Recognition of a helical surface on catenin alpha 3

A surface built largely of leucine, valine and alanine offers a binder plenty to bury but few directional bonds to fix its position. The helices of this site on catenin alpha 3, from Neognathae birds, posed that problem, with charged and polar side chains scattered among the aliphatic ones. All structures and binding outcomes here came from computation, and none from measurement.

Target sequence: QTFTVEKLLEPLIIQVTTLVNCPQNPSSKKKGRSKRARVLLASVEEATWNLLDKGEKIAKEAIVFKEELHAALADVQKESQALKVSAEAFTSDPCYLPKRQAVVQAARSLLTAVTRLLVLADMVDVAYLLEHLTVVSRI

Starting binder, a three-helix protein of 72 residues: LSKATLILAAFTLLLNVFAMELQGIDDPEIKKKMIKIAKKMVKEVKKYSDDEEITKQADKAEEFVEEIEEDN

Computed backbone of the complex, before any changes:
């Protein structure tokens, strides 16, 4: 399976831009938000574990950017914990605007960390290609 | 383990985070746009994934997005 990181990153960039630039609604009246948020948090935690597991396997096999891959994985785990903490606090007090802003910031930080991981993983192939192109162009 | 599998796992994680943030959005135009993006992400994950765990997580995210859409 081949597709570009750019195609995957485009929706994520739009998402981050939308969340950051969206005027915050200070009240939410949707029933059941607290229950759905808890289920979604558990799903996010499970998806985080799966990503870290798969990323660790790639990092173990990597020759280039191995240390950087491990650092990116550690950052994903750190930001996932920050998101969990802020989301749990927001769920307890959903009408408190500073806690909503904290959740948005934590989500942005997690997206940034994941994007860096994806760029590093893609750069393994790009670095290999650039090395070959550089050798060819010198001849 | 392939780079494509890692990318799909990351996309699925972000899809679940996206679903979580989506339920806090009250602007109907922005919410509609973000629902459309989330459905695209689900479609791409399912199209390319041969990993059972990734597909399961994409299905969970899709269910949440559909629930949020129905709450409109």

Each mutant was compared with its parent, the best design up to that point. All substitutions were in the binder.

With A9→V and G24→A installed, the binder was predicted to equal its parent. Both side chains grew slightly on helix 1: V9 added target N50 to its contacts with L51 and K54, and A24 settled against target R100 and V103. The salt bridge from binder D51 to target K54 disappeared, and the parent was kept.

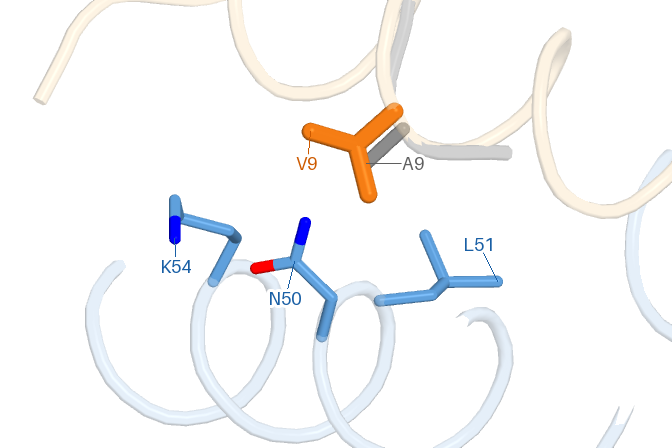
A9→V beside target N50, L51 and K54, with the old side chain gray, the new one orange and target residues blue. Throughout, dashed lines are the polar contacts of just the one model drawn; the description keeps to bonds found in a majority of the models.

The I7→Y, S49→N mutant seemed, in the model, to bind about as strongly as the parent. The tyrosine kept target L118 but traded V5 and L8 for E6 and L9, apparently an even exchange. Loop position 49 made no steady contact in either form. Neither substitution was retained.

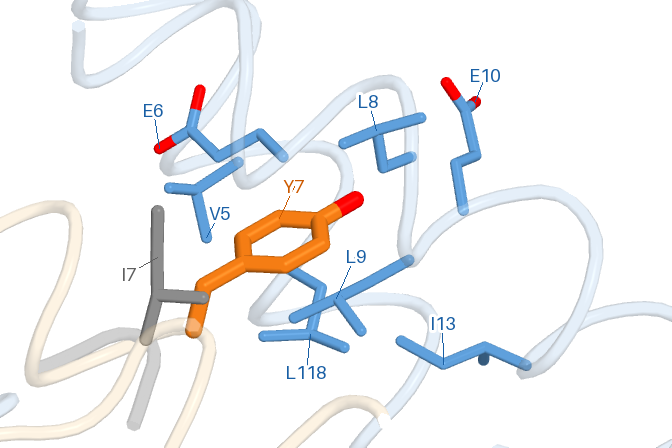
I7→Y near target V5, E6, L8, L9 and L118.

For Q23→N, predicted affinity improved greatly. Glutamine had lain against target R33 and R36, with a hydrogen bond from its backbone to R33. Asparagine kept that bond, added others to the R33 backbone and to R36, and packed against target L40. Shortening the side chain by one methylene probably placed the amide where its partners could reach it. This mutant became the parent.

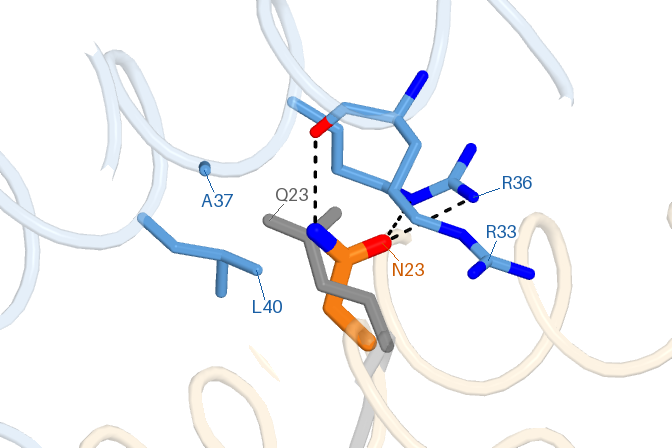
Q23→N among target R33, R36, A37 and L40.

The combination of L14→F and D51→A loosened the computed hold on the target. The phenyl ring added target L8 to the leucine's partners, L111 and V114, while alanine gave up the salt bridge to target K54, which binder E53 took over. Crowding by the ring or loss of the aspartate could have been responsible, and both substitutions were dropped.

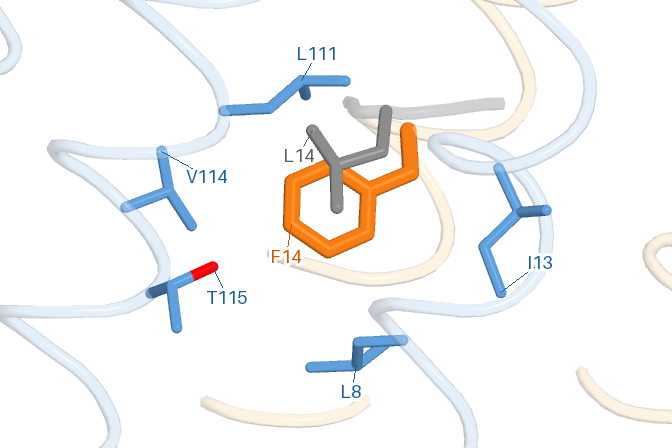
L14→F near target L8, L111 and V114.

With L1→Q, L13→F, F18→Y and D71→T, the binder was predicted to be far inferior. No reliable bound arrangement emerged, so there were no new contacts to examine. In the parent, L13 had fitted against target V44, A47 and T48, and D71 had paired with target R36, whereas L1 and F18 made little contact. An oversized ring at 13 or the lost ion pair were plausible causes, but neither was isolated.

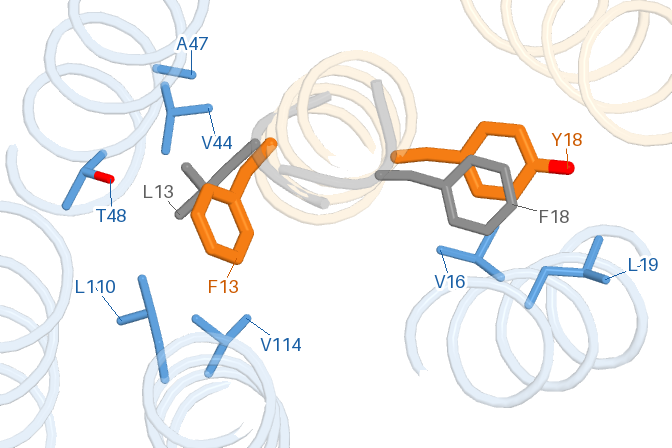
L13→F and F18→Y, with target V16, L19, V44, A47 and T48.

The F11→V mutant appeared by computation to bind less strongly than the parent. The phenylalanine had no steady target contact in that parent, and valine only grazed target L8, so direct contacts did not explain the loss. Valine's lower preference for helices may have mattered. F11 stayed.

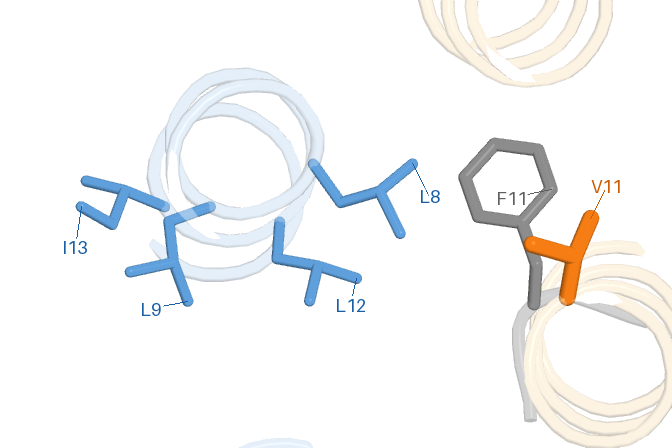
F11→V near target L8, L9, L12 and I13.

For V17→I, E21→F and I54→N together, predicted affinity rose. Glutamate had hovered by target V103, V104 and A107, which offered its charge no partner, whereas phenylalanine packed against target V16, V103 and A107. I17 kept the contact with target V44. On helix 3, N54 exchanged packing on target K54 for a hydrogen bond to N50. Better matching of polarity at both ends probably helped, although the contributions could not be separated. All three were carried forward.

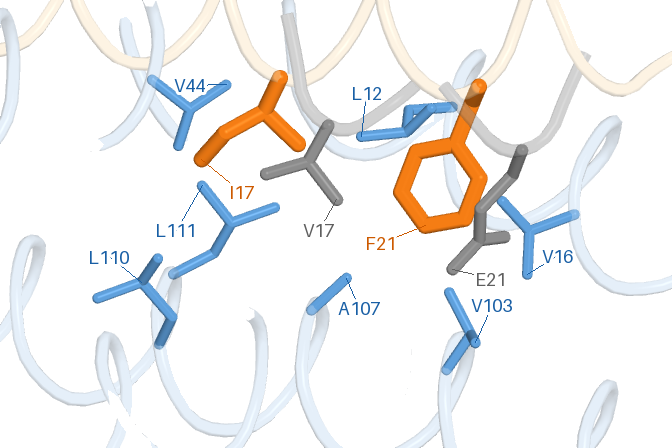
E21→F and V17→I, with target V16, V44, V103 and A107.

The substitutions K3→L and F64→N tightened the modelled hold. Leucine gave up a salt bridge to target D122 and packed against A121 and D122. Asparagine lost the ring's contact with target V39, kept L40 and formed a hydrogen bond to S43. An exposed ion pair is often worth little in water, which may explain why the trade was affordable. The double mutant became the parent.

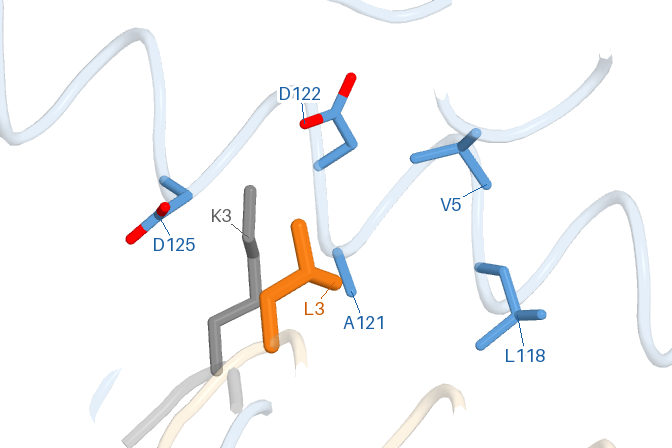
K3→L beside target A121, D122 and D125.

With F21→L, the binder was predicted to be equivalent. The ring had by then spread across target L19, V20, V103, V104 and A107, while leucine only brushed V16, V103 and A107. Binder I17 and F18 gained contacts, perhaps in compensation. An aromatic group thus seemed unnecessary here, though F21 was kept.

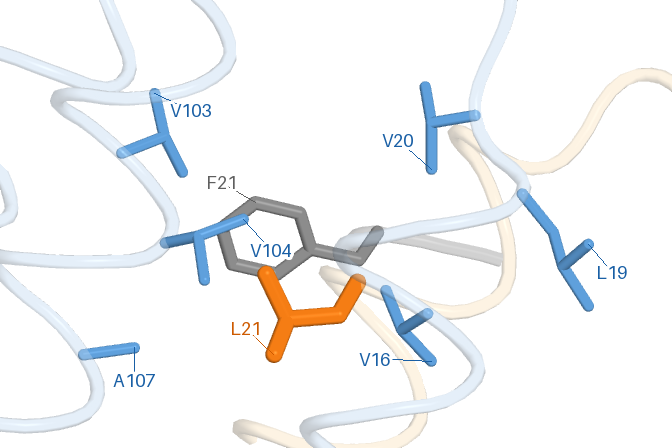
F21→L among target V16, L19, V20, V103, V104 and A107.

The mutant carrying L14→T, G24→Y, K56→R and Q57→S seemed, in prediction, to bind more strongly than the parent. Glycine had offered only a backbone hydrogen bond to target R33. Tyrosine, at the end of helix 1, packed against target V20, R33 and F90, bonded to T91, and made a backbone-to-backbone hydrogen bond with N21. T14 shifted from target L12 and L111 to L9 and I13. R56 had no steady partner, and S57 lost most of the glutamine's packing. The tyrosine was the most suggestive change, but the gain belonged to the set, and all four were retained.

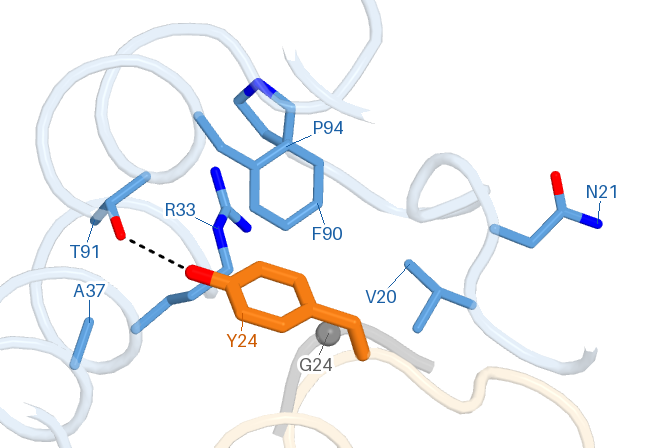
G24→Y among target V20, N21, R33, F90 and T91.

For K60→A, predicted affinity was unchanged. The salt bridge from helix 3 to target E46 vanished, and alanine merely grazed target S43. This ion pair apparently contributed little, and the parent stood.

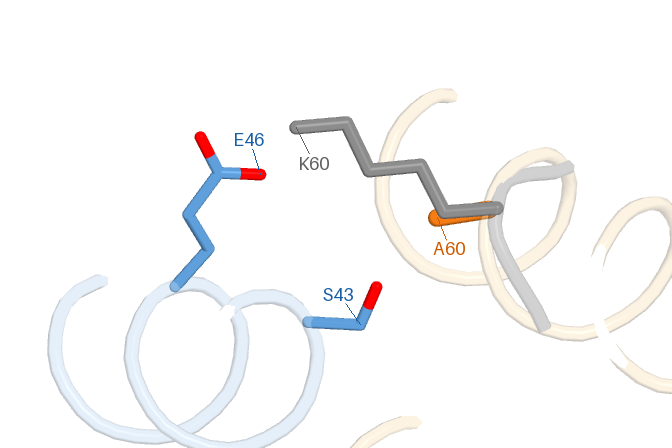
K60→A near target S43 and E46.

The pair Y24→W and D51→K made the computed hold much looser. Tryptophan lay against target R33, F90, T91 and P94, but lost V20 and the tyrosine's hydrogen bonds. K51 replaced a salt-bridge partner of target K54 with a like charge and made no steady contact. Either could have done the damage, and both were discarded.

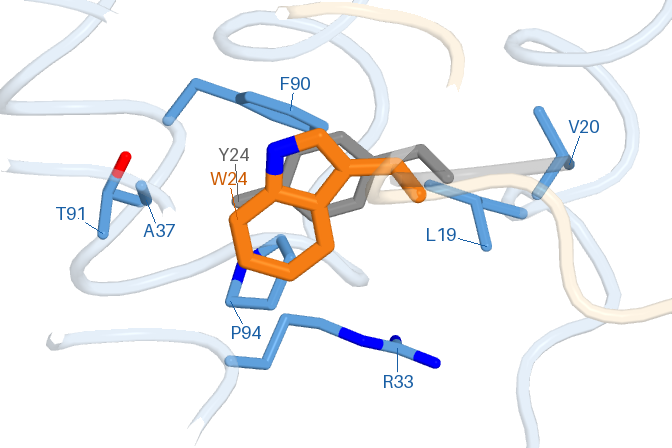
Y24→W among target V20, R33, F90, T91 and P94.

With L13→K alone, the binder was predicted to be far inferior. Leucine had rested on target A47 and T48, in largely nonpolar surroundings, and with lysine no dependable complex was obtained. The likely reason was the cost of removing water from a charge that had no counterion there. L13 was kept.

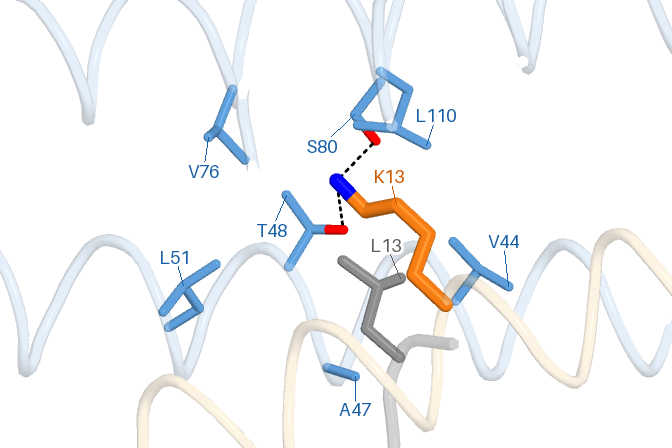
L13→K near target V44, A47, T48, L51 and L110.

The A10→V, N23→Q, I37→L, I68→Q mutant appeared in the model to bind less strongly than the parent. V10 added target L51 and V114 to its contact with L118, and position 37 on helix 2 stayed marginal. Q23 lost the hydrogen bond to target R36, and Q68 lost contact with target L40. The result agreed with the earlier preference for asparagine at 23, without isolating it again. None was retained.

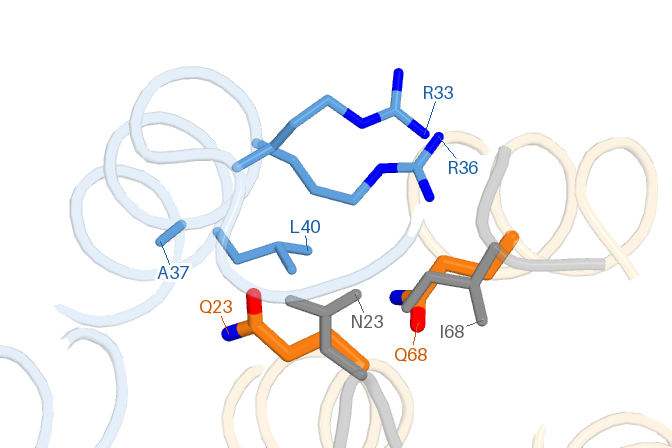
N23→Q and I68→Q, with target R33, R36, A37 and L40.

For L13→M and L22→I, predicted affinity held level. Methionine preserved the contacts with target A47 and T48 and extended to L110 and V114, while either residue at 22 only skimmed target V16. Position 13 evidently accepted a long, flexible side chain when it was uncharged. The parent remained.

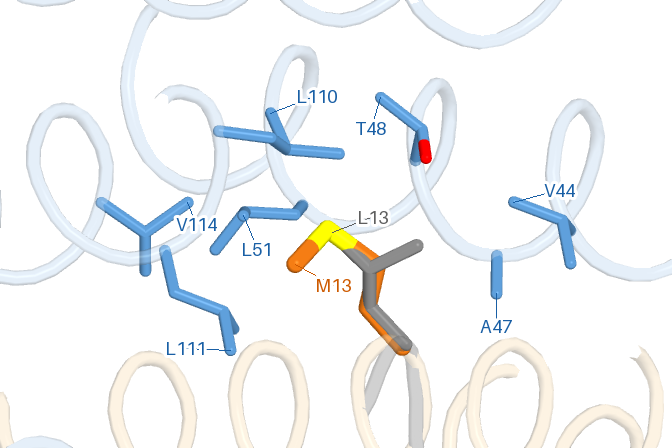
L13→M among target A47, T48, L110 and V114.

The substitutions F18→M and L22→Q greatly loosened the modelled hold. Methionine kept target L12 but exchanged V16 for L9, and glutamine lost the leucine's light touch on V16. Binder T14 and I17 also parted from target I13. Weaker cover of this nonpolar stretch may have been the cause, though the contacts hardly explained so large a loss. Both were dropped.

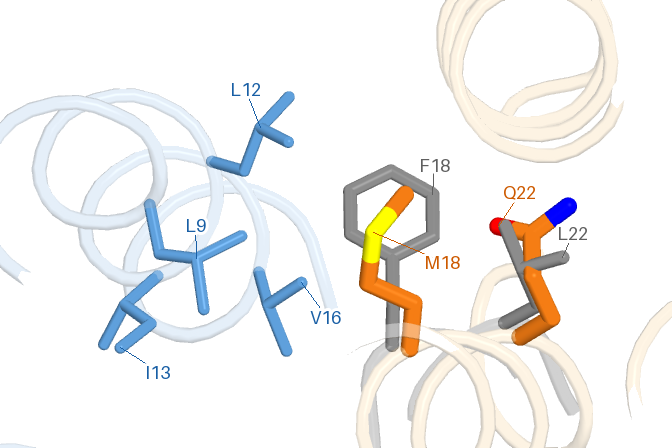
F18→M and L22→Q, with target L9, L12, I13 and V16.

With L6→I, the binder was predicted to match its parent. Isoleucine kept target L51, K54, I58 and L118 and added L117, suggesting that this patch accepted either isomer. L6 was retained.

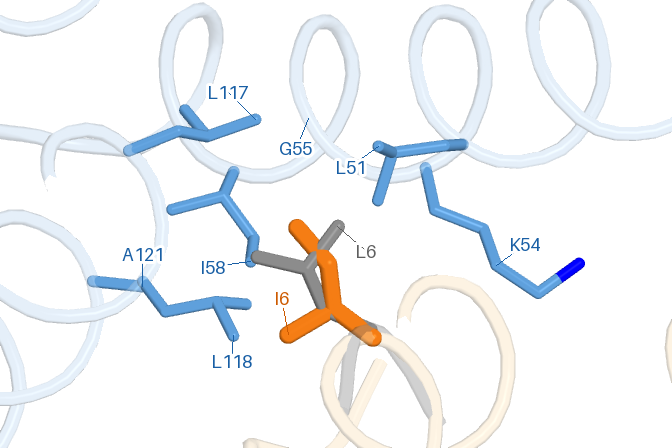
L6→I among target L51, K54, I58, L117 and L118.

The best design therefore carried K3→L, L14→T, V17→I, E21→F, Q23→N, G24→Y, I54→N, K56→R, Q57→S and F64→N. It had a confidently modelled interface and was predicted to bind far better than the starting protein.

Final sequence: LSLATLILAAFTLTLNIFAMFLNYIDDPEIKKKMIKIAKKMVKEVKKYSDDEENTRSADKAEENVEEIEEDN

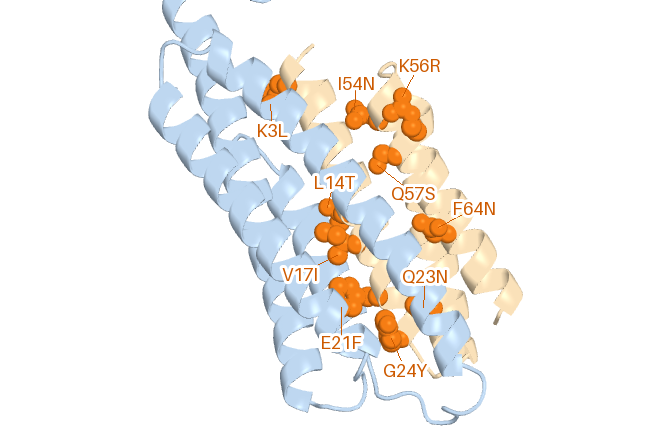
The final complex, with the target pale blue, the binder pale orange and the side chains that differ from the start as orange spheres.

The predictions favored a binder whose first helix laid nonpolar side chains along the target: leucine or isoleucine at 6, leucine or methionine at 13, phenylalanine at 11 and 18, and phenylalanine or leucine at 21. At the end of that helix they favored groups able to form hydrogen bonds. Asparagine at 23, facing target R36, gave the clearest single gain, and tyrosine at 24 combined packing on target F90 with a bond to T91. On helix 3, asparagines at 54 and 64 met target N50 and S43, although they, like Y24, arrived with other substitutions.

The predictions argued against lysine at 13, valine at 11 and the longer amide at 23. With less certainty, they disfavored rings at 13 and 14, tryptophan at 24, methionine at 18 paired with glutamine at 22, and replacement of D51. The salt bridge from binder K60 was dispensable, and additional contacts alone were no guarantee of tighter predicted binding.